Biochemist: The target is a Chitinophagaceae restriction endonuclease, possibly just one domain: MAVSDKIQLKHPAGKNAPKISVKTYELFKTAITQILTQTPLITYSDLADKVSEYIRDNRSDFFGSVEWFTVTVKQHLESEGIIETIIENGRKMHKLV

The starting binder is a nanobody: QVQLVESGGGSVQAGGSLRLSCAASGNTSSIDLMGWFRQAPGKEREGVAALNTGDGTPYYADSVKGRFTVSLDNAKNTVYLQMNSLKPEDTALYYCAAARFFYPGLALDDEYMRYWGQGTQVTVSA

Modelled complex:
Amino acid sequence: MAVSDKIQLKHPAGKNAPKISVKTYELFKTAITQILTQTPLITYSDLADKVSEYIRDNRSDFFGSVEWFTVTVKQHLESEGIIETIIENGRKMHKLV
Amino acid sequence: QVQLVESGGGSVQAGGSLRLSCAASGNTSSIDLMGWFRQAPGKEREGVAALNTGDGTPYYADSVKGRFTVSLDNAKNTVYLQMNSLKPEDTALYYCAAARFFYPGLALDDEYMRYWGQGTQVTVSA
Repeated sequence: MAVSDKIQLKHPAGKNAPKISVKTYELFKTAITQILTQTPLITYSDLADKVSEYIRDNRSDFFGSVEWFTVTVKQHLESEGIIETIIENGRKMHKLV
Repeated sequence: QVQLVESGGGSVQAGGSLRLSCAASGNTSSIDLMGWFRQAPGKEREGVAALNTGDGTPYYADSVKGRFTVSLDNAKNTVYLQMNSLKPEDTALYYCAAARFFYPGLALDDEYMRYWGQGTQVTVSA
């Protein structure tokens, strides 16, 4: 695969973020946004569980760390203004903008 | 499925020491990462120190390197934070947290943590 098949992710606080394949980025972006459409306000741990279910149901051939990609892609989407994080009852909750 | 209980917080003068404990119970075999976060009033919660529960490899925020030591007692499922040379800026509510998988770049990322304790207050007087 050519090096141009990768995307450099961002972190909303400007911290270091990974470079990952465009295919993996699109997979996790799709999963996260579909889940947030159906569950509009969610904790990270519930989001990660639902992404794992999505991957199991739709891409059982996927190999890799689902939780690592979930958090890193979610943080990127937050940096792009697609997801926002709010505090509810002392907990971080995530939603589509 | 995992419960975390912190203890050992208190008040101390600058230059002093405290040792925090975090006892884990429940399905602790599913936890590869345990660590400590803190939140001062009006500030965001930040990672302080964490370790890989499998091999004990520690990770520290730059602000505490050389002063704080994180360690694990596997027999008691307990993680410790030894805090030496305490400064007034170390004053915060300290939380124990845990996640299922260890990744060095996420060891101090509070959004990655799946389980949280209730917190123990540390106050350092000038």

How does it sit?

Structural biologist: It has no reliable pose. Structures and outcomes here are all predictions, with no measured affinities behind them. Numbering runs sequentially along each chain, without an antibody scheme. Each round swaps binder residues in the best design so far, the reference.

Biochemist: Would Tyr112Asn/Arg114Tyr lose grip on the target?

Structural biologist: Yes, its predicted grip loosens. These CDR3 swaps remove a ring and a positive charge and add a ring nearby, but neither design docks convincingly, so contacts can't explain it.

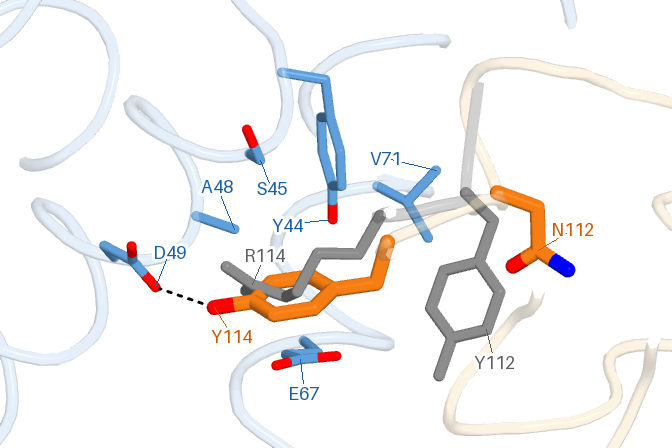
Tyr112Asn/Arg114Tyr near the target's Tyr44, Asp49 and Glu67, with old side chains gray, new ones orange and target residues blue. Throughout, dashed lines are the polar contacts of just the one model drawn; the text follows the consensus of the predictions, so the two can differ.

Biochemist: Does Ser30Ile make the binder less sticky?

Structural biologist: Yes, less sticky in the prediction. CDR1 gains a greasy side chain, but there is still no dependable pose to interpret.

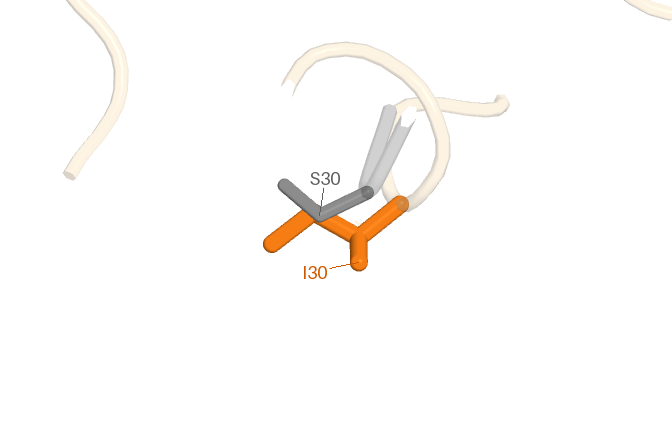
Ser30Ile, with no target residue close enough to draw.

Biochemist: Does Thr57Ser/Leu106Val destabilize the association?

Structural biologist: No, the modelled association becomes far more stable, and this is the new reference. A pose emerges, with CDR3's Val106 grazing the target's Val71 and Gln75, while CDR2's Ser57 makes no lasting contact. Smaller side chains may let the loops settle, though neither swap can be credited alone.

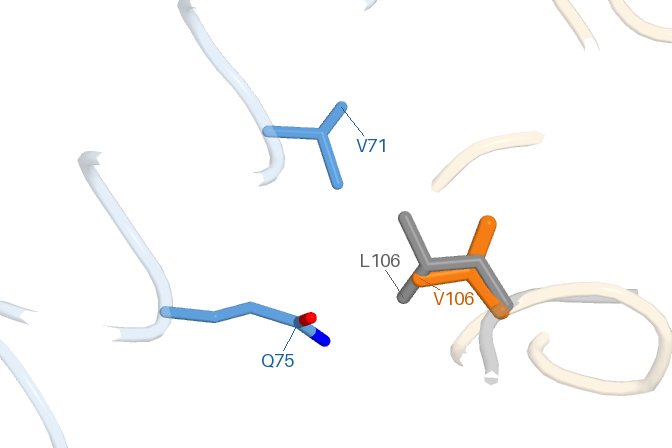
Leu106Val beside the target's Val71 and Gln75, with the old binder overlaid on the new pose.

Biochemist: Is Arg100Leu/Val106Leu likely to harm binding?

Structural biologist: Yes, severely, by prediction, and the pose becomes uncertain. Leucine cannot make Arg100's salt bridge to the target's Glu67, and position 106 regains its earlier bulk. Either could be responsible.

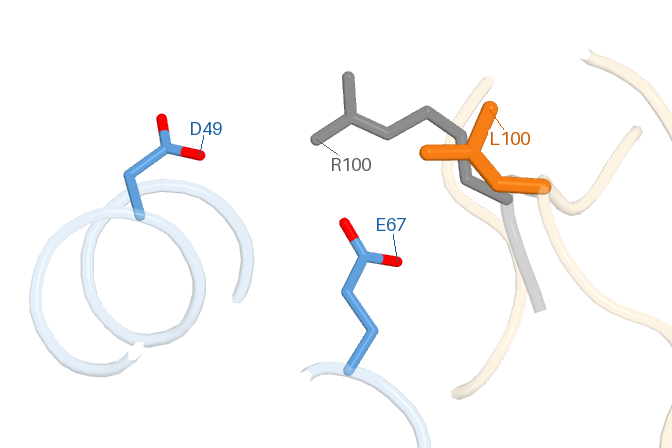
Arg100Leu near the target's Asp49 and Glu67.

Biochemist: Would Pro104Glu bind less well than the reference?

Structural biologist: No, it is predicted to bind better, and it carries forward. Neither side chain steadily touches the target, but the binder's Val106 now packs against the target's Val71. Removing proline's backbone constraint may let CDR3 seat better.

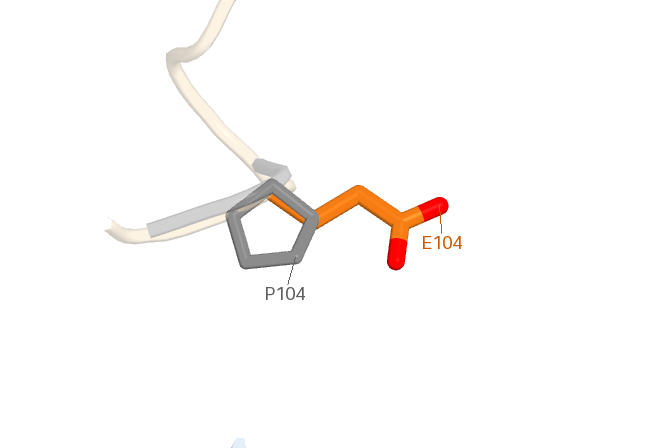
Pro104Glu, with no target residue within drawing range.

Biochemist: What is the expected effect of Val106Glu?

Structural biologist: Greatly diminished binding is expected. Glutamate hydrogen-bonds to the target's His11 and Gln75 but abandons the packing on Val71. Despite new contacts elsewhere, the binder's Phe101 leaves the target's Tyr44 and Glu67, and Phe102 loses its backbone hydrogen bond to the target's Trp68. A charge here seems to displace the loop.

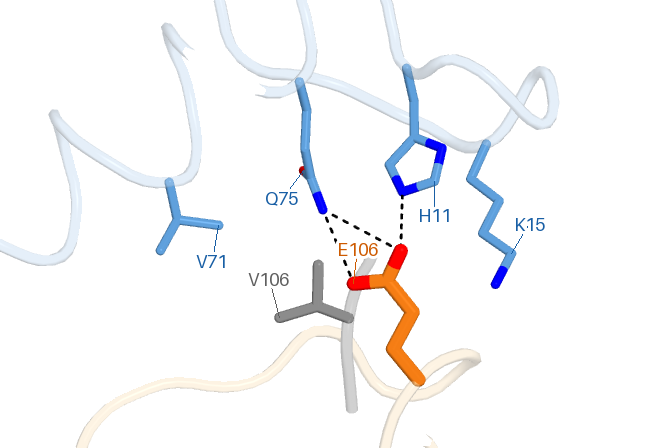
Val106Glu among the target's His11, Lys15, Val71 and Gln75.

Biochemist: Would Tyr103His loosen the grip?

Structural biologist: Yes, the computed grip is far looser. Tyrosine lies against the target's His11, Ala17, Pro18, Val71 and Thr72 and hydrogen-bonds to Asn16's backbone. Histidine only packs against Trp68 and hydrogen-bonds to Thr72, apparently too small to span that patch.

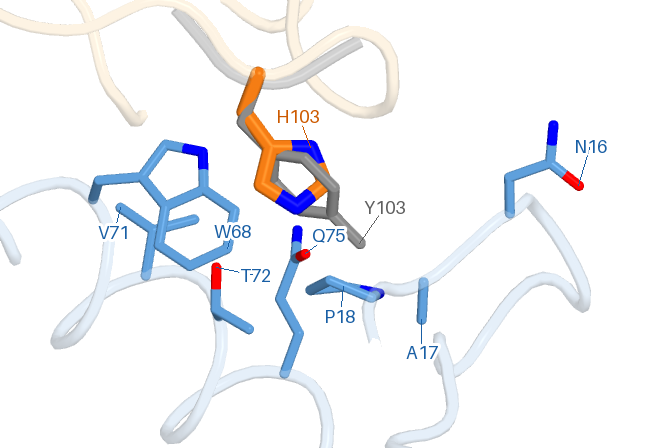
Tyr103His near the target's Asn16, Pro18, Trp68 and Thr72.

Biochemist: Is Phe101Val/Arg114Pro less sticky?

Structural biologist: Yes, it is modelled as much less sticky, with no trustworthy pose. Phe101 covers the target's Tyr44, Glu67, Trp68 and Val71, while Arg114 forms salt bridges with its Asp49 and Glu67. Ring and charge go together, so their costs can't be separated.

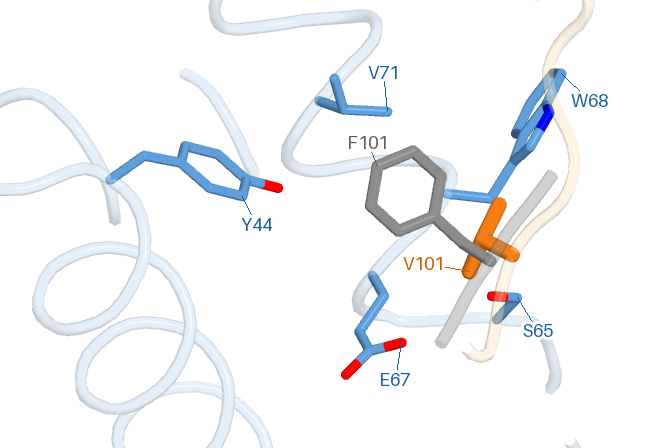
Phe101Val near the target's Tyr44, Glu67, Trp68 and Val71.

Biochemist: Does Phe102Tyr/Arg114Glu make the complex less stable?

Structural biologist: Yes, predicted stability drops sharply, and the docking is unresolved. Phe102 bonds to the target's Trp68 through its backbone, which tyrosine could also do. I therefore suspect Glu114, which would face the target's like-charged Asp49 and Glu67.

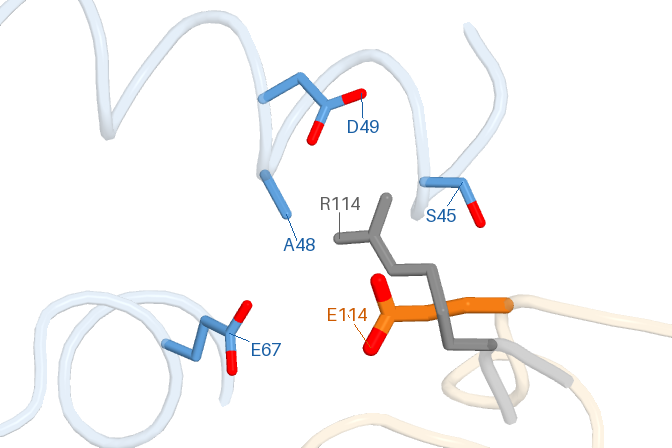
Arg114Glu near the target's Asp49 and Glu67.

Biochemist: Is Asp109Gly/Tyr112Pro likely to be harmful?

Structural biologist: Yes, the prediction is very unfavorable and gives no clear pose. Asp109 only brushes the target's Gln75, but Tyr112 rests on its Tyr44, Val71 and Gln75 and hydrogen-bonds to Lys74 and Gln75. Proline has neither the aromatic ring nor the hydroxyl, and both swaps could reshape the loop.

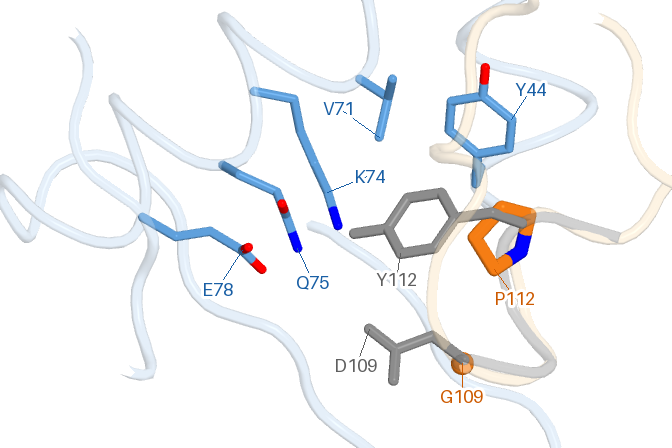
Asp109Gly/Tyr112Pro overlaid on the earlier design's pose, near the target's Tyr44, Lys74 and Gln75.

Biochemist: Would Phe101Leu bind less well than the reference?

Structural biologist: Yes, far less well in the model. Leucine keeps the target's Glu67, Trp68 and Val71 but misses Tyr44, and the binder's Val106 slips off Val71. Hydrophobicity alone seems insufficient without the broad, flat ring.

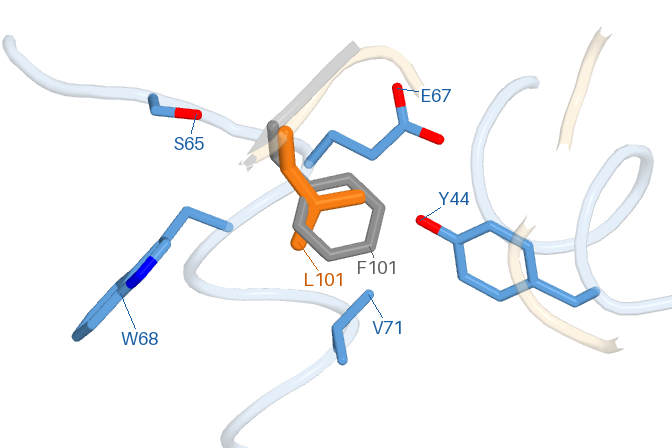
Phe101Leu beside the target's Tyr44, Glu67, Trp68 and Val71.

Biochemist: What should I expect from Phe101Val/Tyr112Ala?

Structural biologist: Diminished predicted binding. Val101 reaches only the target's Glu67 and Trp68, and Ala112 just skims its Tyr44. The binder's Glu111 also loses its salt bridge to the target's Lys92. The contacts don't explain why removing two rings costs less than Phe101Leu alone.

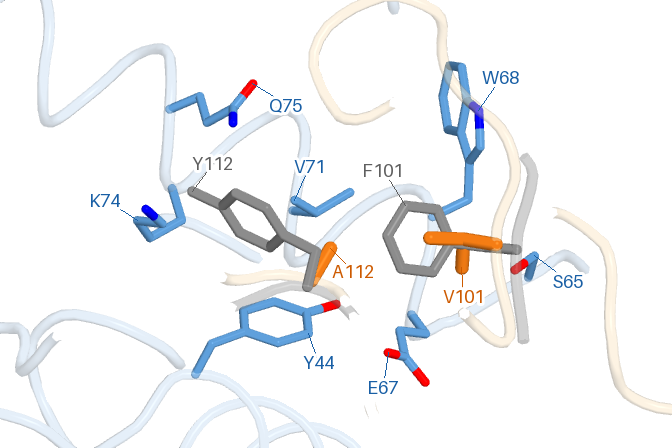
Phe101Val/Tyr112Ala near the target's Tyr44, Trp68, Val71 and Lys74.

Biochemist: Would Tyr112Gly lose grip?

Structural biologist: Yes, its modelled grip loosens greatly. Tyrosine's packing and hydrogen bonds give way to a faint touch on the target's Tyr44. The binder's Glu111 picks up the target's Tyr44 and Gln75, but Phe101 and Tyr103 shed contacts, suggesting that Tyr112 also steadies the loop.

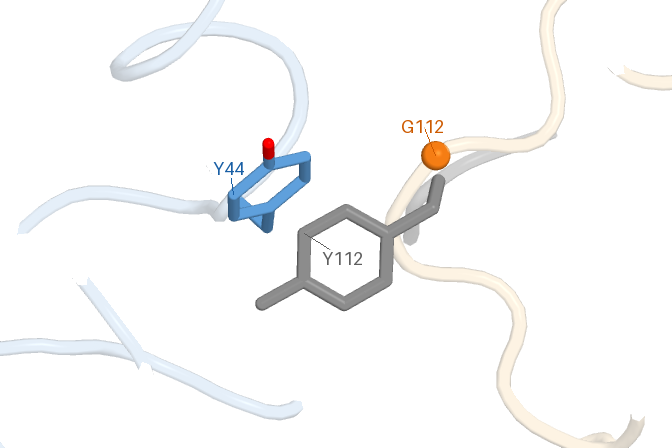
Tyr112Gly beside the target's Tyr44, with the old binder overlaid on the new pose.

Biochemist: Does Tyr103Leu/Arg114Lys reduce stickiness?

Structural biologist: Yes, predicted stickiness falls steeply. Leu103 touches only the target's Trp68 and Thr72. Lys114 keeps the salt bridge to its Asp49 and hydrogen-bonds to Ser45, but loses Glu67. Arginine's forked tip may be better at spanning two acids, though either swap could cause the drop.

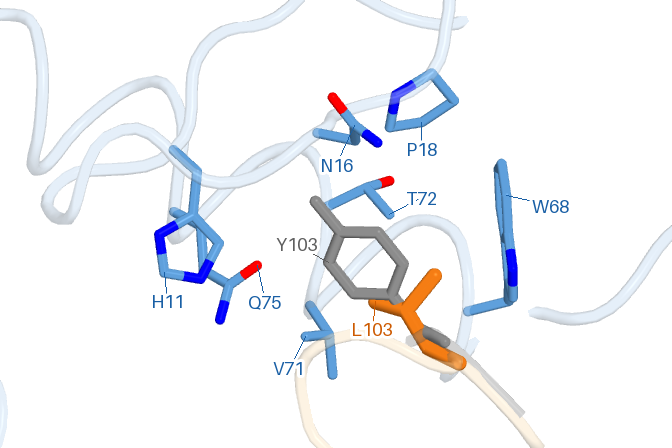
Tyr103Leu near the target's Pro18, Trp68 and Thr72.

Biochemist: Does Leu33Thr/Gly105Leu destabilize the association?

Structural biologist: No, the computed association is more stable, and this becomes the reference. Gly105's backbone hydrogen bond to the target's His11 gives way to leucine packing against His11 and Lys15. The binder's Tyr103 lets go of the target's His11 and Asn16, and Val106 of its Val71. The added nonpolar surface may outweigh those losses, but CDR1's Thr33, despite making no steady contact, could contribute.

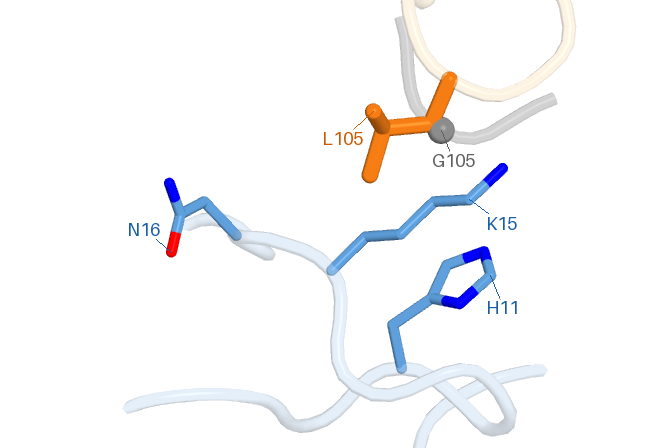
Gly105Leu beside the target's His11, Lys15 and Asn16.

Biochemist: Is Phe101Leu/Arg114Tyr likely to hurt binding?

Structural biologist: Yes, the predicted harm is large. Leu101 keeps phenylalanine's partners. Tyr114 lies against the target's Tyr44, Ser45 and Glu67, hydrogen-bonding to the last, but forfeits both salt bridges. New ones from the binder's Asp110 and Glu111 to target lysines apparently don't compensate.

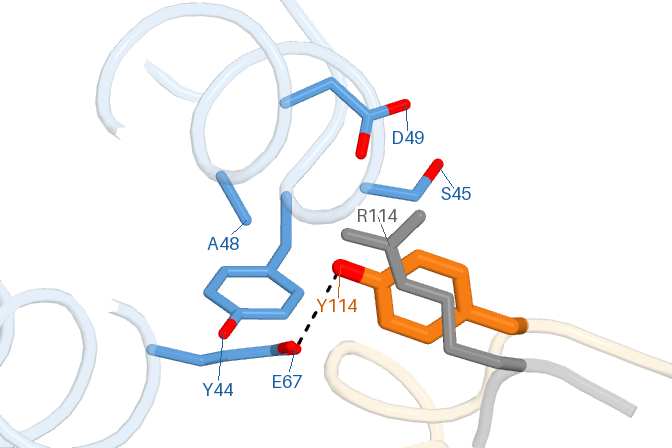
Arg114Tyr near the target's Tyr44, Ser45, Asp49 and Glu67.

Biochemist: Would Phe101Leu/Tyr103Asp bind less well than the reference?

Structural biologist: Yes, it is expected to bind far less well. Leu101 again keeps the same neighbors, while Asp103 trades the target's Pro18, Val71 and Thr72 for packing and a hydrogen bond with Trp68. A short acid probably suits that largely nonpolar patch poorly, though Leu101 may share the blame.

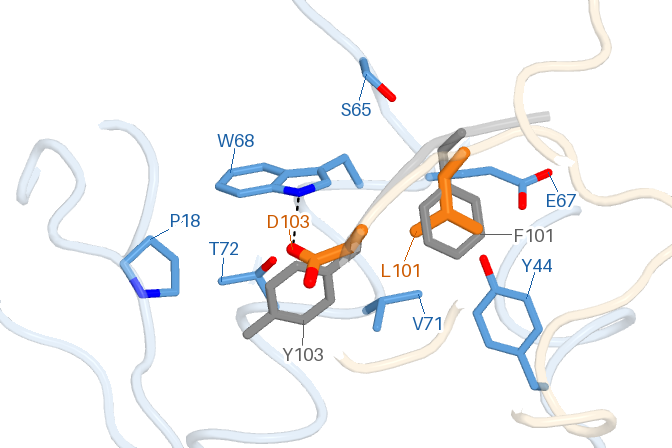
Phe101Leu/Tyr103Asp near the target's Pro18, Trp68, Val71 and Thr72.

Biochemist: What is the expected effect of Tyr103Val/Tyr112Asp?

Structural biologist: Much weaker predicted binding, with no settled pose. Both tyrosines pack against the target's Val71, and Tyr112 also hydrogen-bonds to its Lys74. These short replacements presumably cannot cover the same surface.

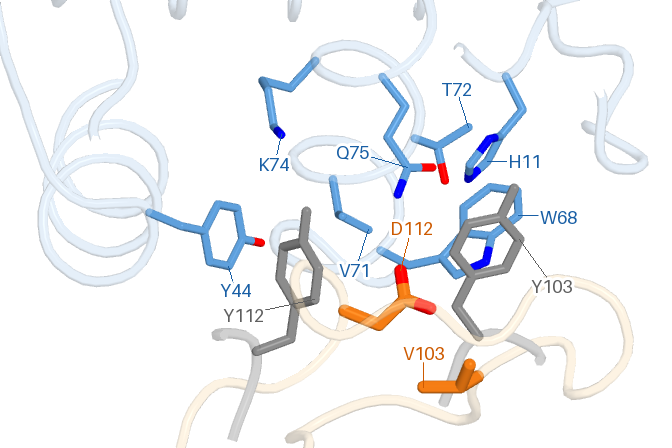
Tyr103Val/Tyr112Asp near the target's Tyr44, Val71, Thr72 and Lys74.

Biochemist: Would Phe102Ile/Tyr103Arg lose grip?

Structural biologist: Yes, the predicted grip is far weaker. Ile102 preserves the backbone hydrogen bond to the target's Trp68. Arg103 leaves the target's Pro18, Val71 and Thr72 for Trp68 and a hydrogen bond to Gln75, and the binder's Leu105 loses the target's His11. Length seems no substitute for tyrosine's shape, although Ile102 may also matter.

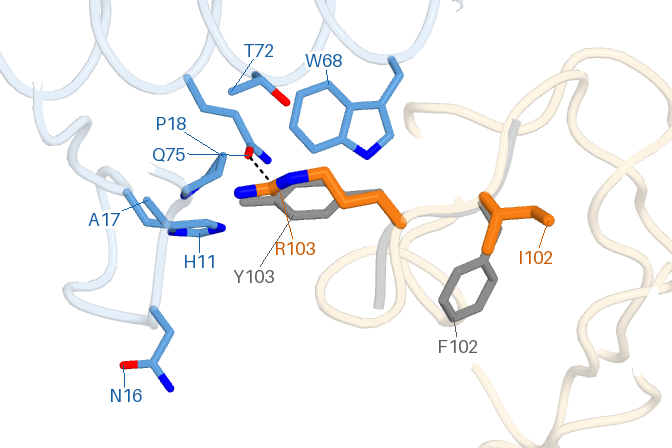
Phe102Ile/Tyr103Arg near the target's Pro18, Trp68, Thr72 and Gln75.

Biochemist: Which design is best overall?

Structural biologist: The one carrying Leu33Thr/Thr57Ser/Pro104Glu/Gly105Leu/Leu106Val. It has a confident modelled interface and is predicted to bind far better than the start: QVQLVESGGGSVQAGGSLRLSCAASGNTSSIDTMGWFRQAPGKEREGVAALNTGDGSPYYADSVKGRFTVSLDNAKNTVYLQMNSLKPEDTALYYCAAARFFYELVALDDEYMRYWGQGTQVTVSA

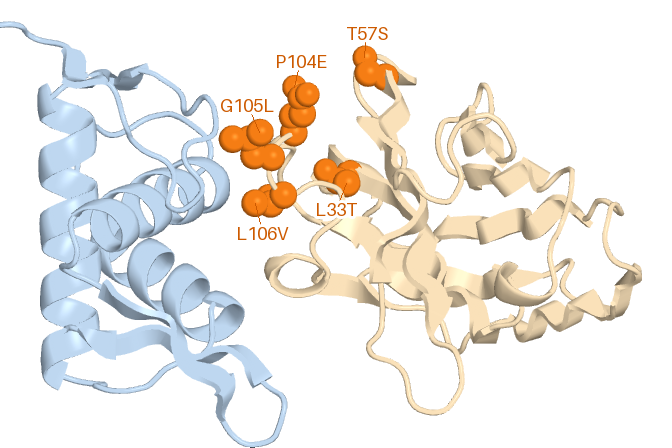
The final complex, with the target pale blue, the binder pale orange and side chains differing from the start as orange spheres.

Biochemist: So what does this target want?

Structural biologist: The predictions favor a CDR3 that lays aromatic rings around the target's Val71. Phe101 also covers the target's Glu67 and Trp68, Tyr103 its Pro18 and Thr72, and Tyr112 its Tyr44, with a hydrogen bond to Lys74. Position 102 anchors to the target's Trp68 through its backbone.

They also favor complementary charges: the binder's Arg100 and Arg114 pair with the target's Asp49 and Glu67. The binder's Glu111 lies against the target's Tyr44 and Lys92 and hydrogen-bonds to His94. Leucine at 105, glutamate at 104 and valine at 106 complete the favored loop, though only Glu104's gain is isolated.

Avoid shrinking the rings at 101, 103 and 112, putting an acid at 106, or giving up the arginines, though evidence for the arginines comes only from paired swaps. In these models, new hydrogen bonds don't make up for lost packing.